Mutating an antibody Fv against a Halioglobus DUF4304 protein

The target is a DUF4304 domain-containing protein from Halioglobus sp., possibly one domain of the full protein. Its site combines aspartate-rich loops, a neighbouring helix with exposed hydrophobic side chains, and a stretch near the C-terminus.

Target sequence: MHVTAANRDKNPNPQGKGNLPTLRDLGDFSAAGVRRKTPVEFFRDYCVSSLVLAARFDFRPVVGRTYYLYSREQGWMLSLVAPQEWGQNLPGDFVAACALRPDMTWEVRFDDLADAPQVTDKLQAFVDAFTSALHEQDDVAAHLPRFVAHLPYYRRLLASSLAASLDLSSPPQQALRQLLDSSAPLLRLRDAPRD

Starting Fv: VH: EVQLQQSGAELVKPGASVKLSCKASGYDFTDSNMHWVKQRPGQGLEWIGLIIPAYNRIYYNEKFKTRATLTVDKSSSTAYMQLSSLTSEDSAVYYCARSYRVDNYRVMDVWGTGTTVTVSS VL: QIVLTQSPALMAASPGEKVTITCSVSSSRIFSPLHWYQQKSETSPKPWIYGTSNLASGVPIRFSGSGSGTSYSLTISSLEAEDAATYYCQQAGNGQYTFGGGTKLEIK

Predicted structure:
């Protein structure tokens, strides 16, 4: 997504309420206590977090708070407003409830009331593109973040923090390549997150 | 206790229209979605479309898009399907089926009793 | 367009035999789970197996489902007379819901 300098004034951070992580906490994420993920966990967290960061949003997410992902004609939108709160003005097809974890990965629950087959198609296309991009690279973690100065400050911070978290929690590269080579992006992306 | 009660058999002439009803009971009508499915005698199941009452969204199989119209009446918990320009190919049993969340999946978990439509010249 | 191909279209088996019914899909779809429905003569379909391998309420444990990618199956470990029915697989994709052609299972 491309954001002009004029659009930077629309940053929802000045309007944000509640507890926001400090700039230092997001930018200086520490490896202390971070556990290595299994290859399946790593790939799932990488994929669903990439989906959330591909969405358009103008607010700063708060760790542990629930946000709602919608599919639009062009791209994705993350919102503070739940699908039942829009009345007749639903901004797109409801996709998932999302929450930012302390490790800067996203928990995504694909549990919605909508049976929209176009949503399923679009999610499948996203995963296909994501998997294809990983096959083109030797270093699985090197792809994130790809975003640049065009994004609002908090999105650049989130993308950088995600990349650091995935790098620190990465399983051995050989295990990741084995998963990708087996054509087993049989990720349980639609399963409920574990308690 | 969840039930989908469909309207009775219809005998119609070619070129006419028919409007079928599906009355839901035993659940909050807006908590689930409603599919319509066609089955010709001795044939398989063919999806017609889906209406999502909570979001006022309707999706059609491209094959039926120009002839089928799905509507709901939330106050009576009733779904409707109108099919126009009927031909003998439309002689079939028509089911309504709700889809509801079972674990993390949307499943057509309750089906109506079916309405037989016979198109006869 | 998603194509779901069931095999065989018609089969007969004796009580106690192991039965396997297959469903091939034209492309792998992670976000479009595969479901199975049972339909007996003169009745509405019933959900039978959802999400590839989960038994719907009331389905006997002799039924199982498996598969991934483009190849899925429904297995009955020991056939009983009440299992005579037509079984349909179903998956969403390309803007619609698609059913397989069905497998009619008869008892010898």
């Amino acid at each position: 997504m491309h954001v002009t300098a004029a659009n930077r004034d629309k940053n929802p951070n000045p309007q944000g309420k509640g507890n926001l992580p400090t700039l230092r906490d997001l930018g200086d994420f520490s490896a202390a206590g971070v556990r290595r993920k299994t290859p399946v966990e790593f790939f799932r967290d990488y994929c669903v977090s990439s989906l959330v960061l591909a969405a358009r949003f103008d607010f700063r997410p708060v760790v542990g708070r629930t946000y709602y992902l919608y599919s639009r004609e062009q791209g994705w939108m993350l919102s503070l407003v739940a699908p039942q709160e829009w009345g007749q003005n639903l901004p797109g097809d409801f996709v998932a409830a999302c929450a930012l974890r302390p490790d800067m990965t996203w928990e995504v629950r694909f549990d919605d009331l909508a049976d929209a087959p176009q949503v399923t198609d679009k999610l499948q296309a996203f995963v296909d593109a994501f998997t294809s991009a990983l096959h083109e690279q030797d270093d699985v973690a090197a792809h994130l973040p790809r975003f640049v100065a065009h994004l609002p400050y908090y999105r650049r911070l989130l993308a950088s923090s995600l990349a650091a978290s995935l790098d620190l929690s990465s399983p051995p590269q050989q295990a990741l390549r084995q998963l990708l080579d087996s054509s087993a992006p049989l990720l349980r992306l639609r399963d409920a997150p574990r308690d | 206790e969840v039930q989908l009660q469909q309207s009775g058999a219809e005998l119609v002439k070619p070129g006419a229209s028919v409007k079928l009803s599906c009355k839901a009971s035993g659940y909050d009508f807006t908590d689930s979605n409603m599919h319509w499915v066609k089955q010709r005698p001795g044939q398989g199941l063919e999806w017609i479309g889906l209406i999502i009452p909570a979001y006022n969204r309707i999706y059609y199989n491209e094959k039926f898009k120009t002839r089928a119209t799905l509507t709901v009446d939330k106050s009576s918990s009733t779904a409707y399907m109108q099919l126009s320009s009927l031909t003998s190919e439309d002689s079939a049993v028509y089911y309504c089926a709700r889809s509801y969340r079972v674990d993390n999946y949307r499943v057509m978990d309750v089906w109506g009793t079916g309405t037989t439509v016979t198109v006869s010249s | 367009q998603i194509v779901l191909t069931q095999s065989p279209a018609l089969m007969a088996a004796s009580p106690g035999e192991k039965v396997t019914i297959t469903c091939s899909v034209s492309s792998s779809r992670i976000f479009s789970p595969l479901h199975w429905y049972q339909q007996k003569s003169e009745t509405s379909p019933k959900p039978w197996i959802y999400g590839t391998s989960n038994l719907a309420s009331g389905v006997p444990i002799r039924f199982s489902g498996s598969g991934s990618g483009t190849s899925y199956s429904l297995t009955i470990s020991s056939l009983e007379a009440e299992d005579a029915a037509t079984y349909y697989c179903q998956q969403a994709g390309n803007g619609q819901y698609t059913f397989g052609g069905g497998t009619k299972l008869e008892i010898k």

All effects on binding described here, like the structures behind them, come from computer prediction and not from bench measurements. Binder residues are marked HC (heavy chain) or LC (light chain), and unmarked residues are the target's. Numbering runs sequentially along each chain, without an antibody scheme. Each mutant is compared with the parent, meaning the best design so far.

1. HC Y55S with LC S32D gives a large predicted loss. In the parent, the HC Y55 ring lies against P83, L90 and L113, while LC S32 only grazes T120. The mutant cannot be placed reliably on the target. Stripping an aromatic ring from a hydrophobic patch could explain this, as could adding an acid near an acidic site.

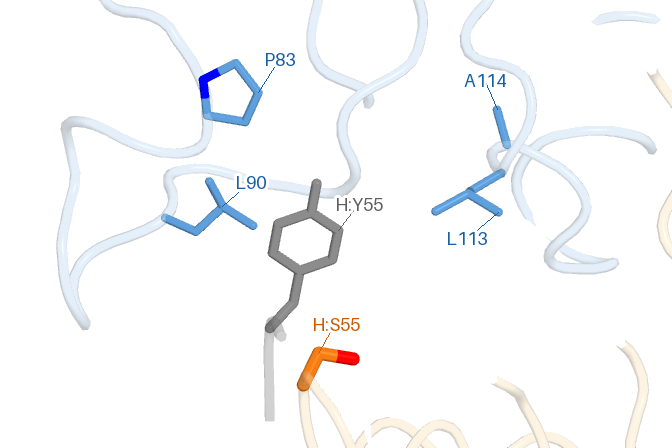
HC Y55S beside P83, L90, L113 and A114, with the old side chain gray, the new one orange and target residues blue. Throughout, dashed lines are the polar contacts of just the one model drawn; the discussion ignores those that don't recur across predictions.

2. HC R106Y outperforms the parent in silico. The arginine makes a salt bridge with D115 and a hydrogen bond to the D112 backbone, whereas the tyrosine rests against A114 and D115. Elsewhere, HC R57, HC Y60 and HC R101 gain hydrogen bonds, while HC N33 loses its bond to L113. The ring may let the surrounding loops settle better, outweighing the lost charge pair. This mutant becomes the parent.

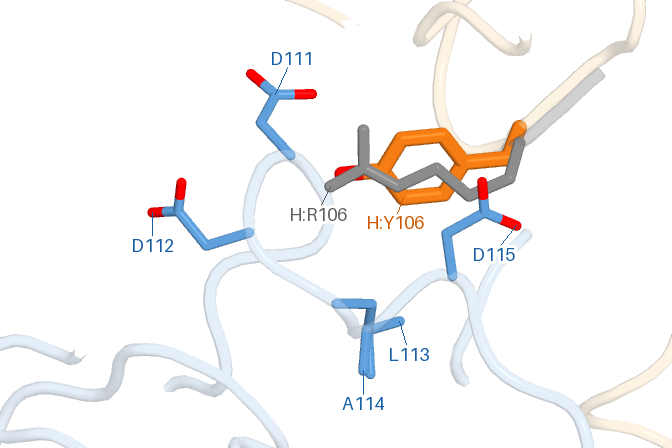
HC R106Y with the target loop from D111 to D115.

3. HC Y59S with LC A92L makes the modelled interaction much weaker. HC Y59 hydrogen bonds to D93 and lies against A116 and Q118, but serine merely brushes L113. At LC 92, contact moves from P117 to D115, and the Fv shifts on the target. Both the missing ring and a greasy leucine beside a carboxylate are plausible causes.

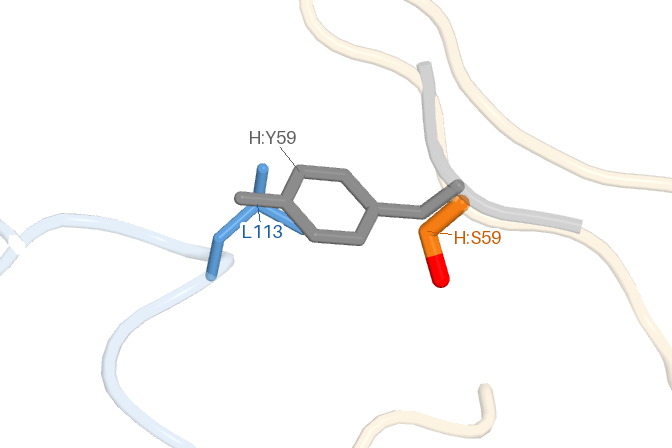
HC Y59S near L113, with the parent overlaid on the mutant's pose.

4. LC A92V plus LC G95S underperforms in silico. Valine keeps the P117 contact and adds T120. Serine adds a side-chain hydrogen bond to D121, but the backbone bonds to Q118 from LC 95 and HC Y60 disappear. The new contacts may not repay that loss, though neither mutation is tested alone.

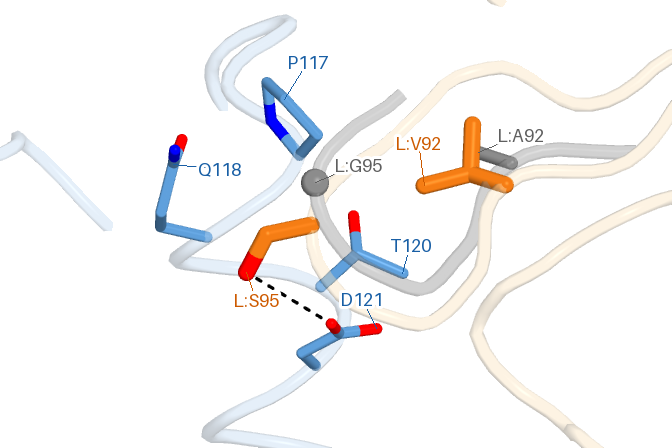
LC G95S and LC A92V with P117, Q118, T120 and D121.

5. With HC N33D, predicted affinity is far lower. The asparagine hydrogen bonds to D115, and the aspartate version has no dependable binding mode. The two side chains are similar in size, so the likely trouble is replacing a hydrogen bond donor with a negative charge that faces another.

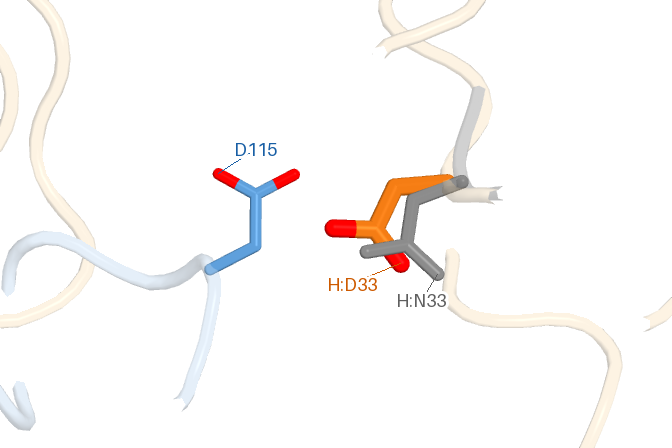
HC N33D near D115, with the mutant overlaid on the parent's pose.

6. Combining HC R57L and LC Y97F lowers predicted affinity sharply. HC R57 pairs with D93, bonds to the G92 backbone and touches L90, while LC Y97 hydrogen bonds to D115. No convincing arrangement emerges for the mutant. Each mutation removes a polar partner for a target aspartate, so either or both could be responsible.

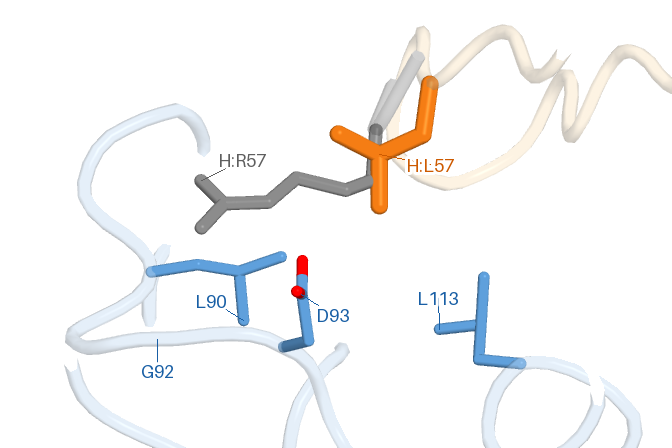
HC R57L with L90, G92, D93 and L113.

7. HC N104S together with LC A92K brings a predicted gain. HC N104 bonds only to R190, whereas the shorter serine bonds along the backbone of R188, R190 and D191. LC A92 simply touches P117. Lysine keeps that contact and adds a salt bridge to D115 and a hydrogen bond to T120, although it comes near the positive R190. Both changes look useful, but the credit cannot be divided. Both are carried forward in the new parent.

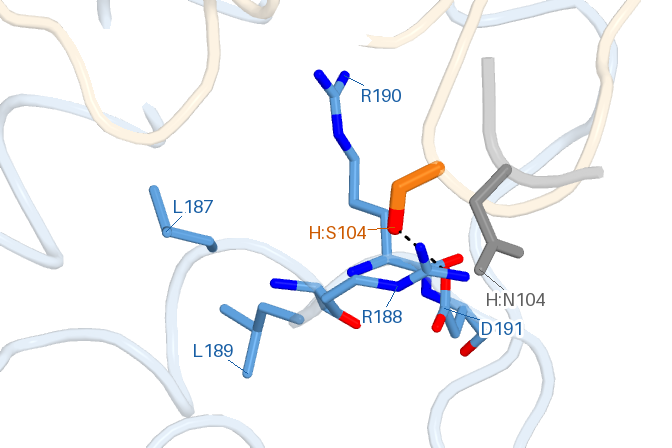
HC N104S beside L187 through D191, with the earlier binder overlaid on the mutant's pose.

8. HC D103G is predicted to be harmless, with no clear benefit. The aspartate forms a salt bridge with R188 but also sits near the negative D191, and glycine hardly reaches the target. Losing an attraction and a repulsion together may roughly cancel out. The parent keeps HC D103.

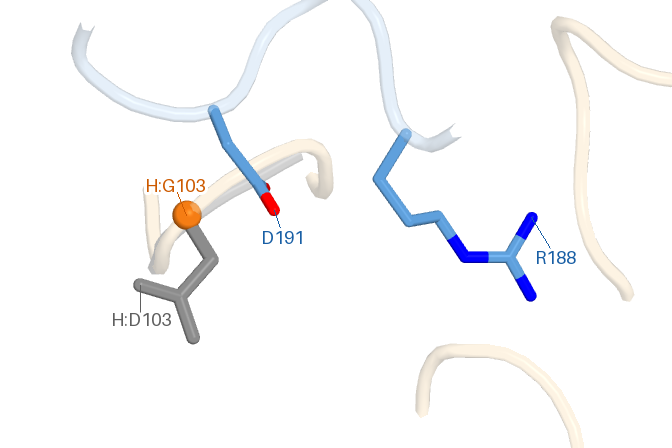
HC D103G with R188 and D191.

9. When HC D103G is paired with HC Y105D, the modelled interaction gets weaker. HC Y105 hydrogen bonds to R188, while the new aspartate finds no lasting contact, and HC S104 loses bonds to the R188 and D191 backbone. Since HC D103G alone is neutral, HC Y105D is the likely cause, at least alongside that glycine.

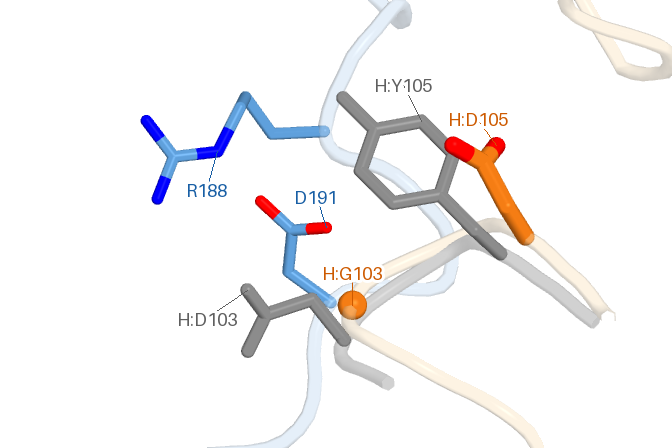
HC D103G and HC Y105D with R188 and D191.

10. HC Y106F comes out as a predicted loss. In this parent, the tyrosine hydrogen bonds to the backbone of D111 and A114. Phenylalanine still lies against the loop but makes neither bond. The only chemical difference is the hydroxyl, which suggests that this position needs its polar tip as well as its ring.

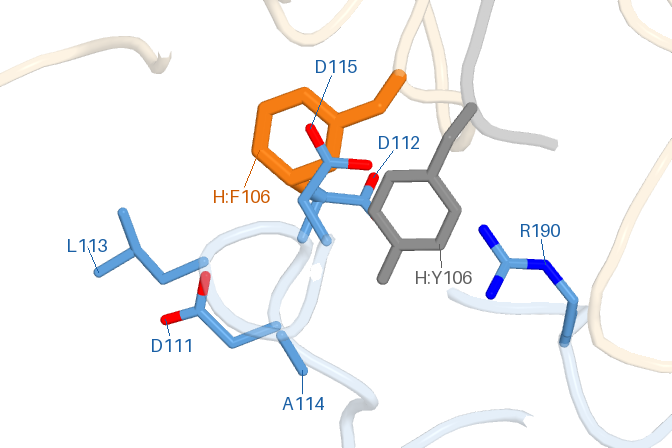
HC Y106F with D111 through D115 and R190.

11. The HC S104W and LC K92W mutant badly underperforms in silico. The parent's serine bonds closely to the backbone around R190, and its lysine pairs with D115. With tryptophans there, the Fv's placement becomes uncertain. Crowding and the loss of those polar contacts are both reasonable explanations.

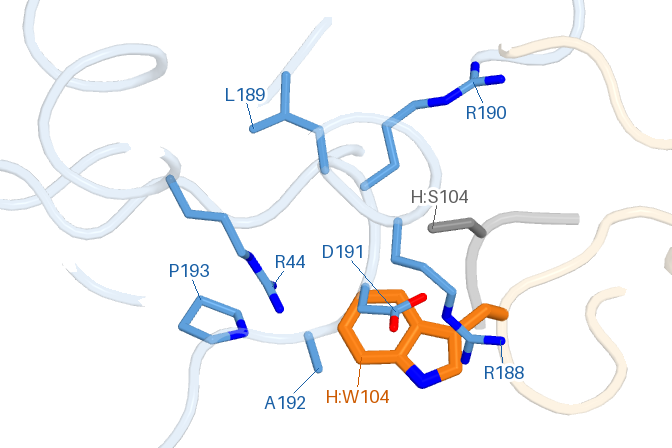
HC S104W near R44 and R188 through P193, overlaid on the parent's pose.

12. For HC R57L with LC K92S, predicted affinity is much lower. The original side chains form salt bridges with D93 and D115 respectively, and the mutant yields no trustworthy complex. Removing positive charge from an acidic site probably hurts. HC R57L again has a companion mutation, so its own cost stays unknown.

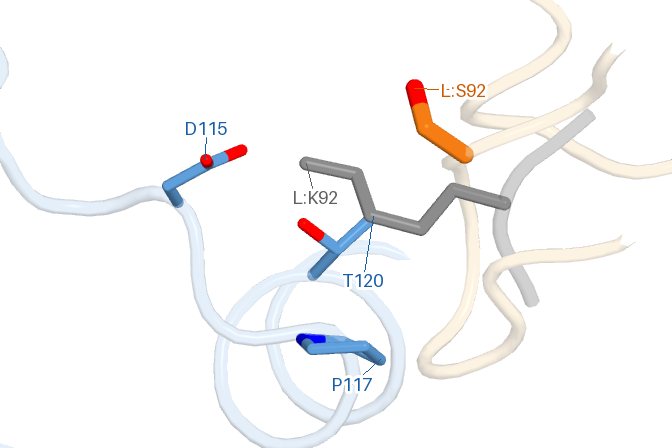
LC K92S near D115, P117 and T120, overlaid on the parent's pose.

13. HC Y59R is predicted to be strongly harmful. The tyrosine's contacts with D93, A116 and Q118 give way to an arginine lying against L113. The Fv shifts, and HC H35 loses its bond to D115. As the earlier serine mutant hints, this spot seems to depend on tyrosine's shape and hydroxyl, and positive charge is no substitute.

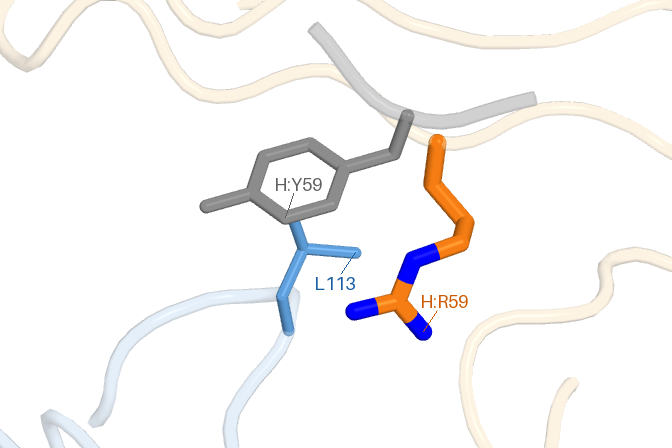
HC Y59R near L113, with the parent overlaid on the mutant's pose.

14. HC N33K produces a large predicted loss. Here the asparagine bonds to the L113 backbone. Lysine trades that bond for a salt bridge to D115, while HC H35 lets go of D115, HC W47 of P117 and HC I52 of L113. D115 is already well supplied with partners, so a long newcomer probably disrupts more than it adds.

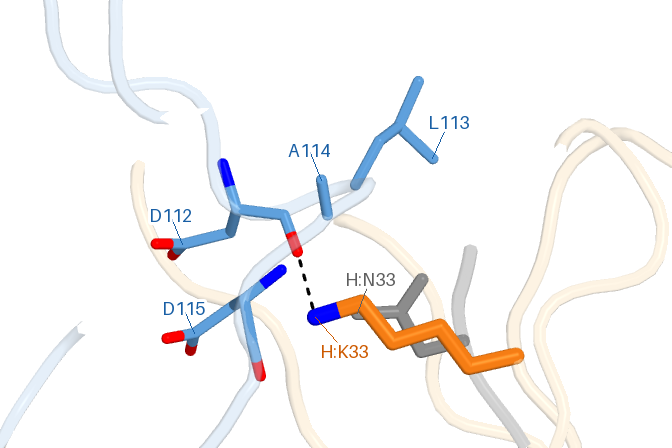
HC N33K with D112, L113, A114 and D115.

15. LC Y97W weakens the modelled interaction. Tyrosine hydrogen bonds to both the side chain and backbone of D115 and rests on P117, whereas tryptophan only leans against D115. HC D103 and HC S104 also lose contacts with R188. The larger ring apparently cannot reproduce the hydroxyl's bonding geometry.

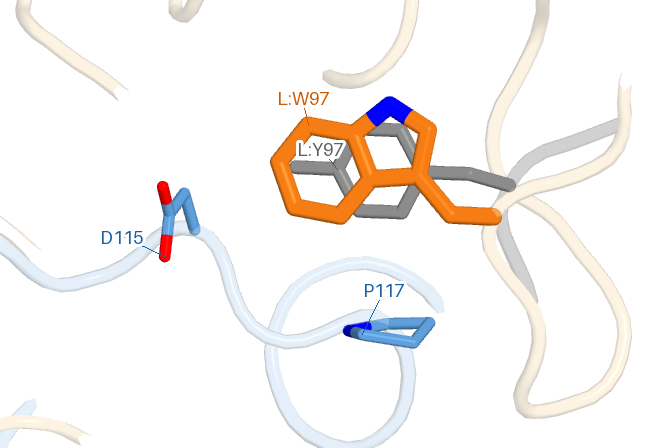
LC Y97W with D115 and P117.

The best design is mutant 7, which carries HC N104S, HC R106Y and LC A92K. Its predicted affinity is far higher than the starting Fv's, and its interface is modelled with confidence.

Final Fv: VH: EVQLQQSGAELVKPGASVKLSCKASGYDFTDSNMHWVKQRPGQGLEWIGLIIPAYNRIYYNEKFKTRATLTVDKSSSTAYMQLSSLTSEDSAVYYCARSYRVDSYYVMDVWGTGTTVTVSS VL: QIVLTQSPALMAASPGEKVTITCSVSSSRIFSPLHWYQQKSETSPKPWIYGTSNLASGVPIRFSGSGSGTSYSLTISSLEAEDAATYYCQQKGNGQYTFGGGTKLEIK

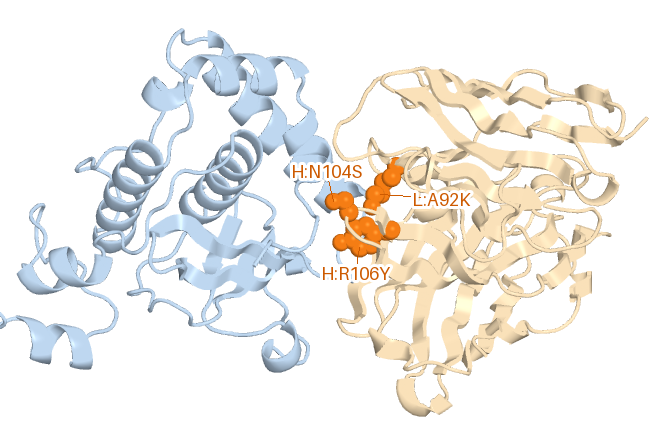
The whole final complex, with the target pale blue, the binder pale orange and side chains that differ from the start as orange spheres.

The predictions favor a binder that surrounds D115 and its loop with well-placed hydrogen bond donors. Single mutations support tyrosine at HC 106 and LC 97 and a compact, neutral asparagine at HC 33, along with tyrosine at HC 59 beside D93. Lysine at LC 92, reaching D115, and a small serine at HC 104, against the backbone around R190, are favored as a pair.

With less direct evidence, the models also favor keeping the HC Y55 ring on the P83, L90 and L113 patch, HC R57 opposite D93, and HC Y105 beside R188. LC F31 covers L123, V127 and L189 but is never varied, and HC 103 tolerates glycine.

The predictions argue against either charge at HC 33, replacing the hydrogen-bonding tyrosines, and putting tryptophans at both HC 104 and LC 92. Although the site is acidic, positive charge appears to help only where it fits without displacing existing contacts.